Scientist: The target is an actinomycete ABC transporter ATP-binding protein, and its site mixes greasy and aromatic side chains with charged ones. How does a nanobody cover the former while satisfying the latter?

Target sequence: MSIIASHISYSIGHNTILSDISLNAQSGDFIALTGPSGCGKTTLLSILGLLIRPEKGEVKINHRGSWSAENRRSFWRDRAAFIYQDYGVIDDESIAYNITLSHSKKVLNPSTPTGAKLHKILGSVGLDKMATLKAAVLSGGEKQRVGIARALWKDAKYIFADEPTASLDLANKELLLGLLQEATRNGSCVIVATHDDFLIQHCTKHLDLSQNTHLA

Starting nanobody: QVQLVESGGGLVQAGGSLRLSCAASGYTGSIDAMGWFRQAPGKEREGVAAMVSLIGLELYADSVKGRFTISRDKGKNTVYLQMDSLKPEDTATYYCAASLFFTNFKGMEHWGQGTQVTVSS

The two are predicted to dock like this:
């Protein structure tokens, strides 16, 4: 299980954002993309997750390098989770729905296998007793924890997190780190775009993009 | 077939504001990004702003950064362009566009008919 990015370049107009960037990410890796704001961390993370196409180079995931719309959607649905600040949280739906994408009442019943799973996940992300609340009542930090819960619910093999500790206090940063480390111990590949030394010091690999910035 | 319909154009004095909207309909399930382009008379079409739908990633041309804001309705294929602090050089026909695998302002596959924005001095 791998992500291999080769000679990635990307620009917007005259602004070069990424120039000849390569990265090899494997199962169990916990990788930090580092550098100041605007250096291309989010852009590279988005390219690695197949959310945007690079101008040059290629991204291979499990040896697949050619990506149709259908293949990308299957990857996102079945194998990937994205922990981005505004990713996919539907304010008018329950927290349980935002995690499971199911309106089944069985996910609310802790006596069922799916209900027991959701109950455990909600406890581990600090959202216990909140399954039936609409996501609109959540803070930004709580919405990010919904993203983590969704990653755990689907057993995502690839986790892409953009500044996931932004707006978190220390207790919630420790919770997030523990969940991401557990995912890597279970064979997931975790890639974080971050400037937070708290996360960086616990990553197994680092890619510093500070020398890559031409504008920002 | 994807259909893109712009609205919200008009005449405004310099320093004023307008909000453009673009609704996508038809076969929209594969749209990856939506954006705004503009073309002034005698000039080439240029990218203004774009948004990658899944994560809400926003891109802006340098000439509009800080003045224009792209946004969307969650759960709908509708994007908006809030244009503040308008200048006479912003006068153009504004086009909505959509992409199936977004790179940047290049490679848009579907285009609207355009809406006129005129900024008077």
């Amino acid at each position: 299980m791998s992500i291999i990015a080769s000679h990635i370049s990307y620009s917007i107009g005259h602004n070069t954002i990424l120039s000849d960037i390569s990265l090899n990410a494997q199962s169990g890796d916990f990788i930090a993309l580092t550098g100041p704001s605007g250096c291309g961390k989010t852009t590279l993370l988005s390219i690695l997750g197949l959310l945007i196409r690079p101008e040059k180079g290629e991204v291979k995931i499990n040896h697949r390098g050619s990506w149709s719309a259908e293949n990308r959607r299957s990857f996102w649905r079945d194998r990937a989770a994205f922990i981005y600040q505004d990713y996919g949280v539907i304010d008018d739906e329950s927290i349980a729905y935002n995690i499971t994408l199911s309106h089944s009442k069985k996910v609310l019943n802790p006596s069922t296998p799916t209900g027991a799973k959701l109950h455990k996940i909600l406890g581990s992300v600090g959202l216990d007793k909140m399954a039936t609340l609409k996501a609109a009542v959540l803070s930004g930090g709580e919405k990010q924890r919904v993203g983590i819960a969704r990653a755990l619910w689907k057993d995502a093999k690839y986790i892409f997190a953009d500044e996931p500790t932004a707006s978190l206090d220390l207790a919630n940063k420790e919770l997030l780190l523990g969940l991401l480390q557990e995912a890597t111990r279970n064979g997931s590949c975790v890639i974080v775009a971050t400037h937070d030394d708290f996360l960086i010091q616990h990553c197994t690999k680092h890619l510093d993009l500070s020398q890559n910035t031409h504008l920002a | 077939q994807v259909q893109l319909v712009e609205s919200g154009g008009g005449l405004v004095q310099a320093g004023g504001s307008l909000r453009l909207s673009c609704a996508a309909s038809g076969y929209t399930g594969s749209i990856d990004a939506m954006g705004w382009f503009r073309q002034a008379p005698g000039k080439e079409r240029e990218g203004v702003a774009a948004m990658v739908s899944l994560i809400g990633l926003e891109l802006y041309a340098d000439s509009v950064k800080g003045r224009f804001t792209i946004s969307r309705d969650k759960g709908k294929n509708t994007v908006y362009l809030q244009m503040d602090s308008l200048k006479p050089e912003d006068t153009a026909t504004y086009y909505c566009a959509a992409s199936l695998f977004f790179t940047n302002f290049k490679g848009m596959e579907h285009w609207g008919q355009g809406t006129q924005v005129t900024v008077s001095s």

Colleague: We can compare mutations, though every structure and outcome here is computed, with no experiment behind it. Numbering is sequential along each chain, following no antibody scheme.

Scientist: The first round pairs G56S in CDR2 with T103R in CDR3. Gly56 has no steady contact; Thr103 touches target Arg53 and hydrogen-bonds through its backbone to target Tyr10. True or false: binding weakens.

Colleague: True, it is predicted to become far weaker. No reliable pose emerges, so the cause is unclear.

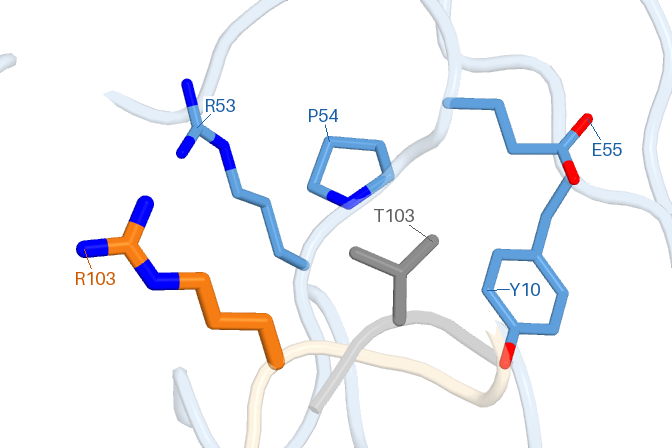
T103R near target Tyr10, Arg53 and Glu55, with the old side chain gray, the new one orange and target residues blue. Throughout, dashed lines are the polar contacts of just the one model drawn; a bond that most other predictions lack is treated as absent in the text.

Scientist: What happens to affinity with G56S and the CDR1 mutation G29F? Neither glycine steadily touches the target.

Colleague: Predicted affinity falls sharply, leaving no dependable pose. Replacing glycines can alter loop shape, but neither mutation can be singled out.

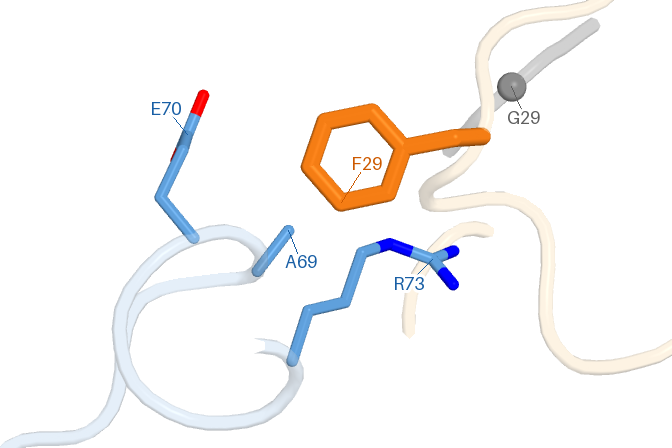
G29F laid onto the earlier pose, near target Ala69, Glu70 and Arg73.

Scientist: Binder Ile55 rests against target Leu51, Tyr84 and Tyr87. Binder Phe102 touches target Ile52 and pairs backbones with Arg53. Is binding preserved with I55W and F102Y?

Colleague: No, modelled binding is greatly reduced, and the pose is uncertain. Tryptophan may be too bulky for that hydrophobic patch.

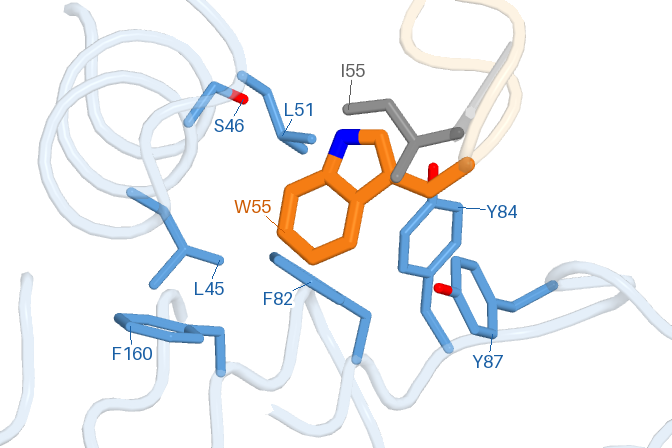
I55W among target Leu51, Phe82, Tyr84 and Tyr87.

Scientist: Would L54F with T103V leave binding unaffected? Leu54 meets target Leu51, Trp76 and Tyr87, while Thr103 meets target Tyr10 and Arg53.

Colleague: No, binding is expected to drop steeply. Without a trustworthy pose, crowding by the rigid phenyl ring is only a guess.

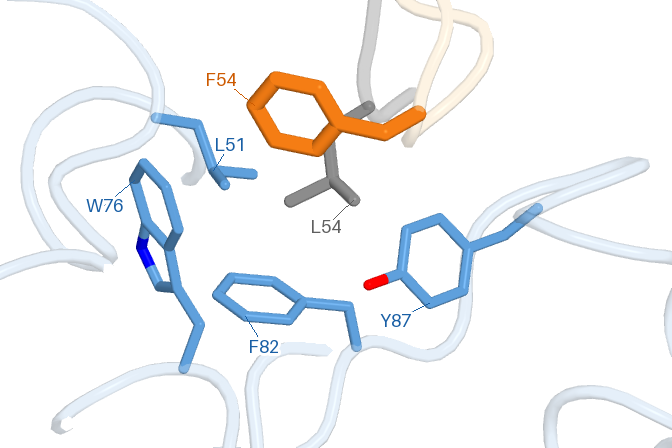
L54F beside target Leu51, Trp76, Phe82 and Tyr87.

Scientist: Does G29N with N104S gain or lose affinity? Gly29 lacks a partner; Asn104 touches target Tyr10 and hydrogen-bonds to target Glu55 and the Ser11 backbone.

Colleague: It loses predicted affinity, and its placement is unclear. Serine may be too short to bridge those partners.

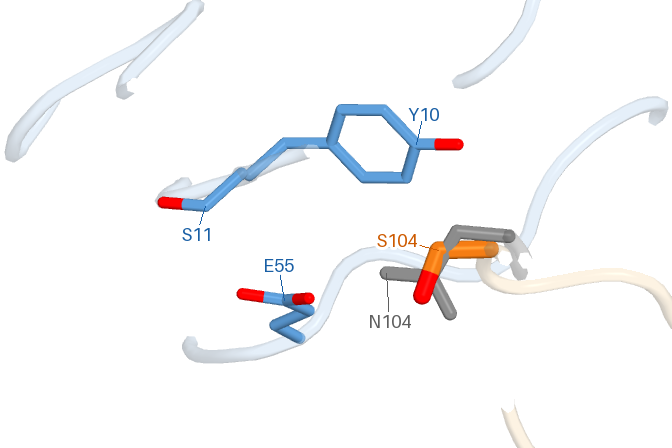
N104S near target Tyr10, Ser11 and Glu55.

Scientist: S53L and G56S change CDR2 residues without steady contacts. True or false: they weaken binding.

Colleague: False, predicted binding becomes far stronger, and this is now the working design. Ser56 only grazes target Asp86 and Leu53 has no steady partner, so contacts don't explain the gain.

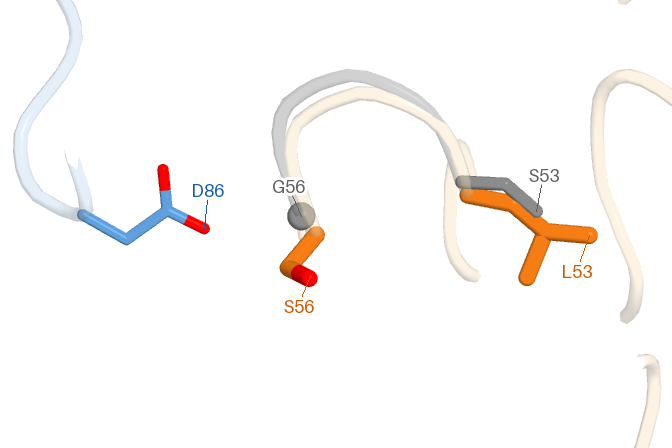
G56S and S53L with target Asp86.

Scientist: Now binder Ile55 touches target Leu51 and Tyr84, and Phe102 keeps its backbone bond to target Arg53. What do I55T and F102W do to affinity?

Colleague: Computed affinity plunges, with no reliable pose. Threonine may be too polar for the patch, or tryptophan may disturb the backbone pairing.

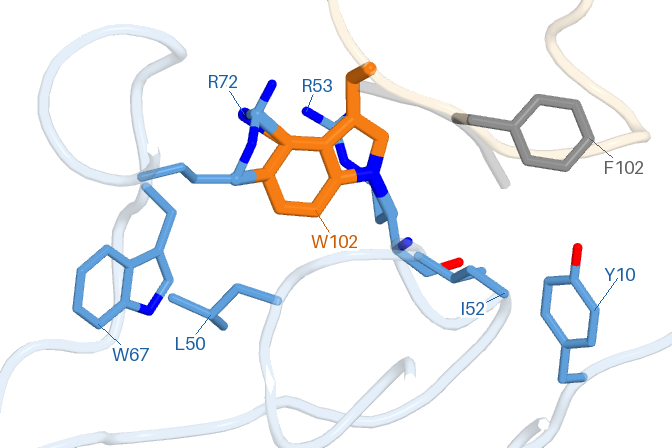
F102W near target Tyr10, Ile52 and Arg53.

Scientist: In CDR3, Phe101 lies against target Ile52, Arg53 and Arg72, and Phe105 against target Ile12. Is binding preserved with F101D and F105H?

Colleague: No, predicted binding is much reduced and the pose unresolved. Both mutations remove hydrophobic surface, which may matter even beside arginines.

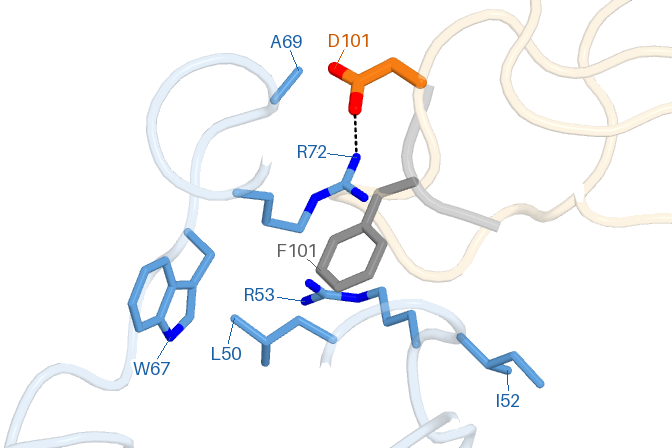
F101D near target Ile52, Arg53 and Arg72.

Scientist: Binder Ser30 and Phe102 make backbone hydrogen bonds to target Arg73 and Arg53, respectively. Would S30Q with F102E leave binding unaffected?

Colleague: No, modelled binding drops heavily. Gln30 leans on target Arg73 and Glu102 forms a salt bridge with target Arg53, but the pose shifts and binder Leu100 loses its bond to target Arg72. The new charge pair apparently cannot compensate.

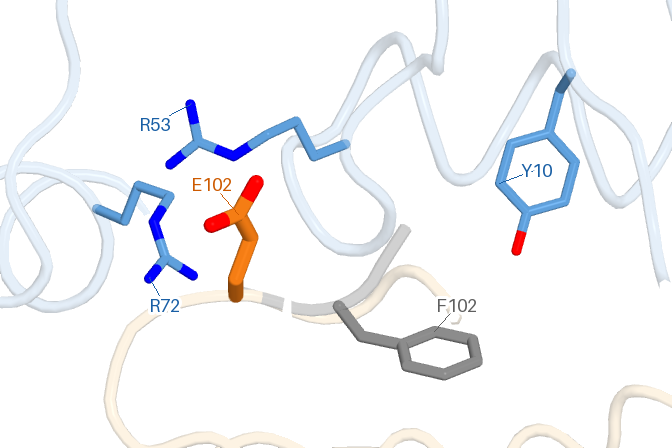
F102E with target Tyr10, Arg53 and Arg72.

Scientist: Does F102E gain or lose affinity alongside T103Y? Phe102 bonds to target Arg53, and Thr103 now contacts target Tyr10, Arg53 and Glu55.

Colleague: The pair loses a great deal of predicted affinity. No pose is dependable, though changing adjacent residues might disrupt their backbone bonds.

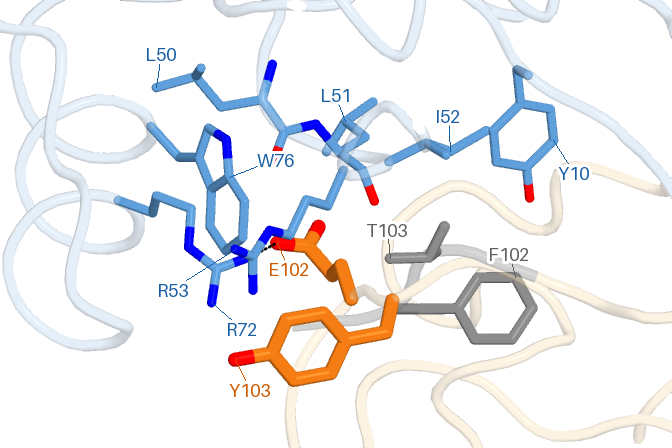
T103Y and F102E near target Tyr10, Ile52 and Arg53.

Scientist: Consider F101R and T103S, where both old residues touch target Arg53 and Phe101 also covers target Ile52 and Arg72. True or false: binding weakens.

Colleague: True, in the prediction. Arg101 merely brushes target Arg72, Ser103 skims target Ile52 and Arg53, and binder Leu100 and Asn104 each lose a hydrogen bond. Looser packing is a plausible cause.

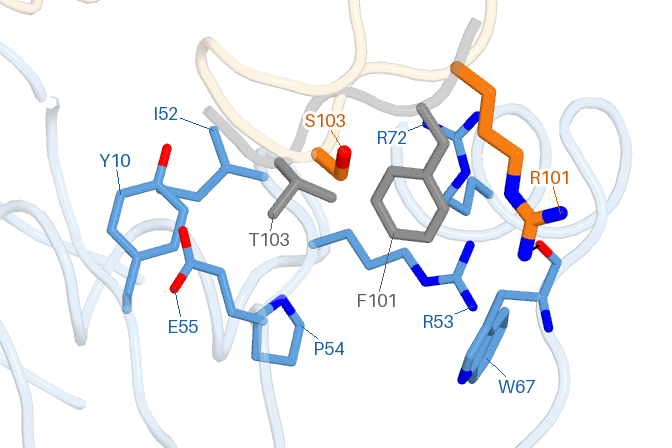
T103S and F101R beside target Ile52, Arg53 and Arg72.

Scientist: What happens to affinity with G29F and L53F? Gly29 just reaches target Arg73, and binder Leu53 has no steady contact.

Colleague: Predicted affinity falls a long way. Yet Phe29 touches and backbone-bonds to target Arg73, binder Lys74 gains a salt bridge to target Asp91, and Phe53 stays unengaged. These contacts don't account for the loss.

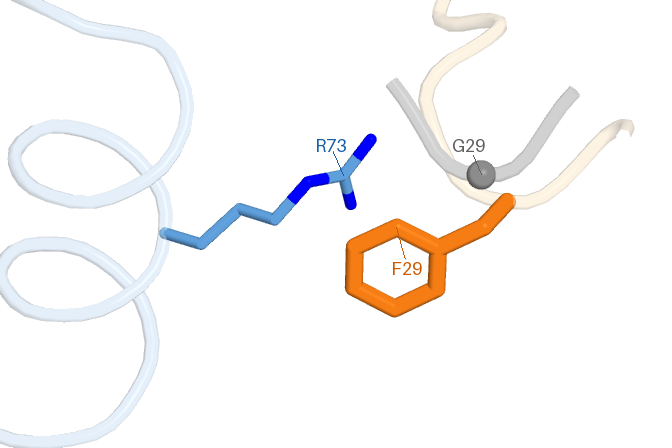
G29F beside target Arg73.

Scientist: Is binding preserved with F101W and T103R? Phe101 sits on target Ile52, Arg53 and Arg72; Thr103 contacts target Tyr10, Arg53 and Glu55.

Colleague: Preserved and improved, as modelled, so both join the working design. Trp101 keeps those partners, adds target Leu50 and Trp67, and hydrogen-bonds to the Leu50 backbone. Arg103 bonds to the backbone of target Pro54, despite nearing the positive Arg53. Tryptophan's larger ring and NH donor plausibly help, but neither mutation is isolated.

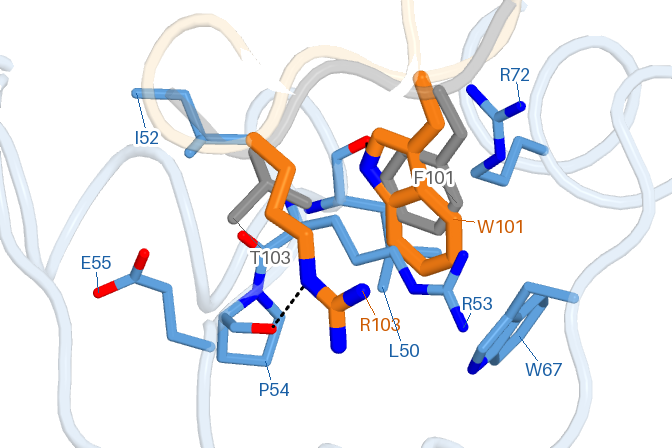
F101W and T103R among target Leu50, Arg53, Pro54 and Trp67.

Scientist: Would W101D with N104Q leave binding unaffected? Trp101 holds those contacts, while Asn104 hydrogen-bonds to target Tyr10, Ser11, Gly13 and Glu55.

Colleague: No, expected binding drops sharply, without a credible pose. Aspartate again removes an aromatic ring, and glutamine may overshoot asparagine's partners.

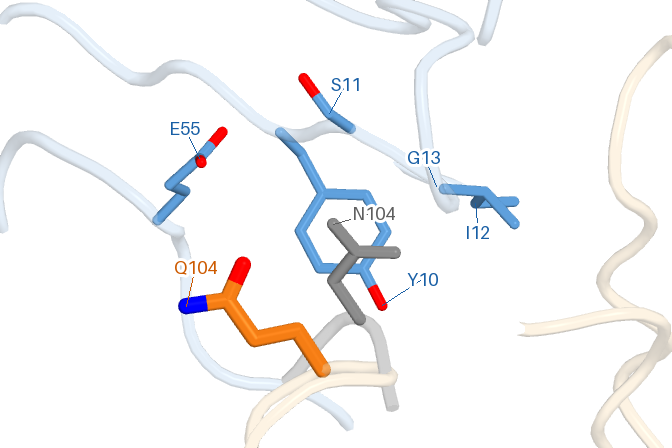
N104Q near target Tyr10, Ser11, Gly13 and Glu55.

Scientist: Binder Ser56 now hydrogen-bonds to target Asp86, and Phe102 still pairs with target Arg53. Do S56L and F102A gain or lose affinity?

Colleague: They lose heavily in predicted affinity, and the pose is uncertain. Leucine lacks serine's hydroxyl, and the phenyl ring may have been supporting CDR3.

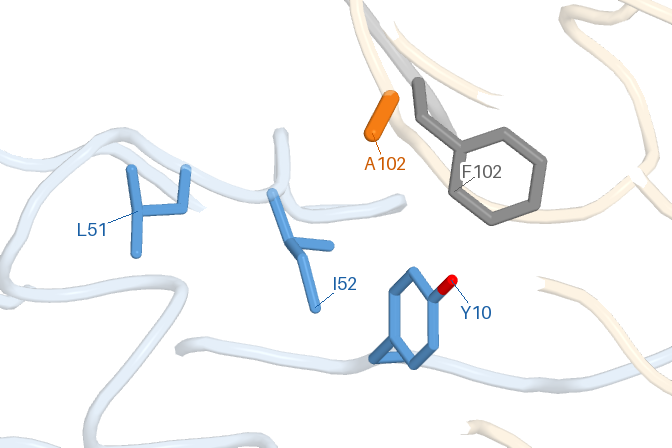
F102A near target Tyr10, Leu51 and Ile52.

Scientist: Take G29F with E58P. Gly29 now backbone-bonds to target Arg73; Glu58, in CDR2, has no steady contact. True or false: binding weakens.

Colleague: False, computed binding strengthens, and both are carried forward. Phe29 keeps that bond and Pro58 has no steady partner. Elsewhere, binder Leu57, Asp62 and Asn104 gain contacts with target Tyr84, Asn15 and Tyr10, respectively. Proline may stiffen CDR2 helpfully, though the gain belongs to the pair.

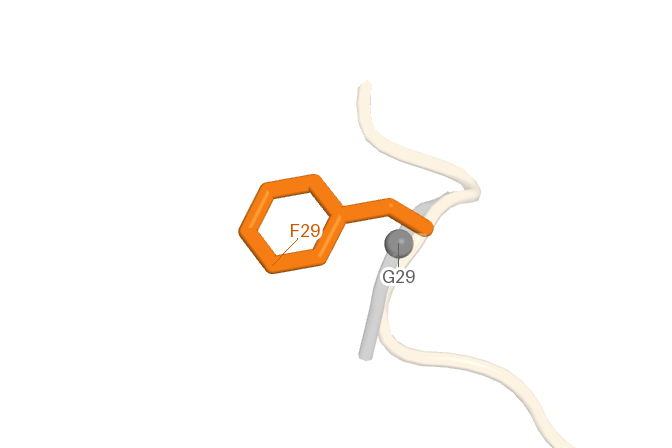
G29F, with no target residue close enough to draw.

Scientist: In CDR2, Val52 rests on target Leu51, and Ser56 now grazes target Asp86. What happens to affinity with V52M and S56K?

Colleague: Predicted affinity falls steeply. Met52 meets target Ile52 instead, Lys56 scarcely reaches target Asp86, and binder Leu57 and Leu59 lose packing. The longer side chains may unsettle the loop.

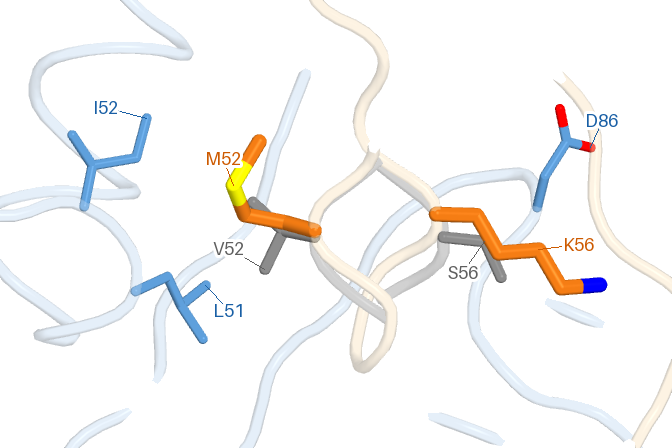
V52M and S56K with target Leu51, Ile52 and Asp86.

Scientist: Is binding preserved with V52F and I55L? Val52 touches target Leu51; Ile55 nestles among target Leu51, Phe82, Tyr84 and Tyr87.

Colleague: No, modelled binding is greatly reduced. Both new residues reach target Trp76, but Leu55 leaves the tyrosines, the pose shifts, and binder Phe29 and Asp62 lose their hydrogen bonds. Shape seems to matter as well as greasiness.

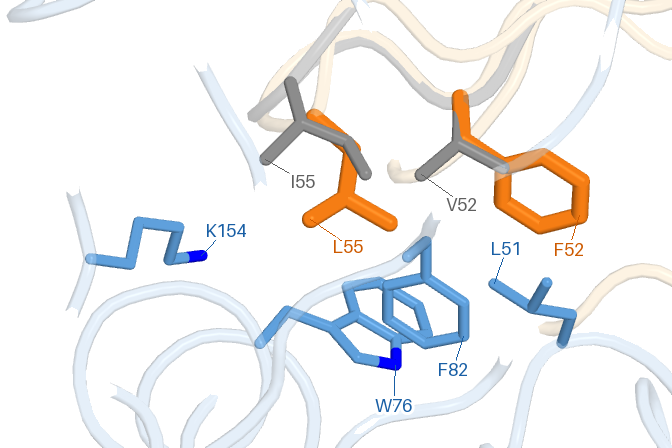
I55L and V52F near target Leu51, Trp76 and Phe82, with the old binder laid onto the new pose.

Scientist: Which design comes out best overall?

Colleague: The one carrying G29F, S53L, G56S, E58P, F101W and T103R. It has a confidently modelled interface and is predicted to bind far better than the start.

Its sequence: QVQLVESGGGLVQAGGSLRLSCAASGYTFSIDAMGWFRQAPGKEREGVAAMVLLISLPLYADSVKGRFTISRDKGKNTVYLQMDSLKPEDTATYYCAASLWFRNFKGMEHWGQGTQVTVSS

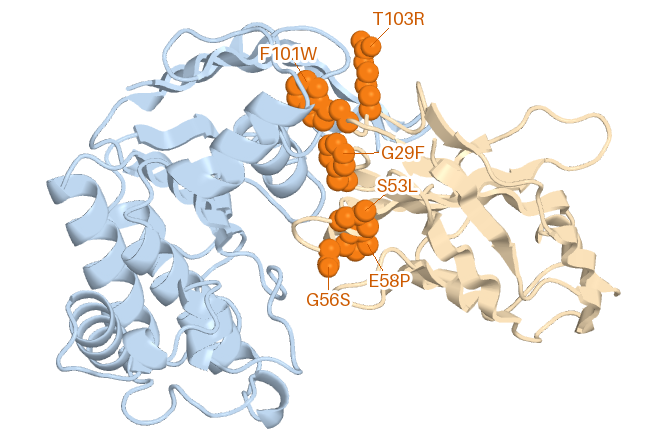
The final complex, with the target pale blue, the binder pale orange and side chains differing from the start as orange spheres.

Scientist: So what does this target want from a binder?

Colleague: The predictions favor aliphatic side chains at binder Val52, Leu54 and Ile55, covering the target patch around Leu51, Trp76, Phe82 and Tyr84. In CDR3, they favor tryptophan at 101 with arginine at 103, phenylalanine at 102 where the backbones pair, and asparagine at 104 for its hydrogen bonds. Binder Asp32, Lys74 and Lys106 supply salt bridges, though no round probes them. Positions with little direct contact also appear to count: Leu53 with Ser56, and Phe29 with Pro58, are favored as pairs.

They disfavor enlarging or reshaping the aliphatic cluster, putting a charge at 101, and replacing Phe102 or Asn104. Each warning rests on paired mutations, so blame for any single residue remains an inference.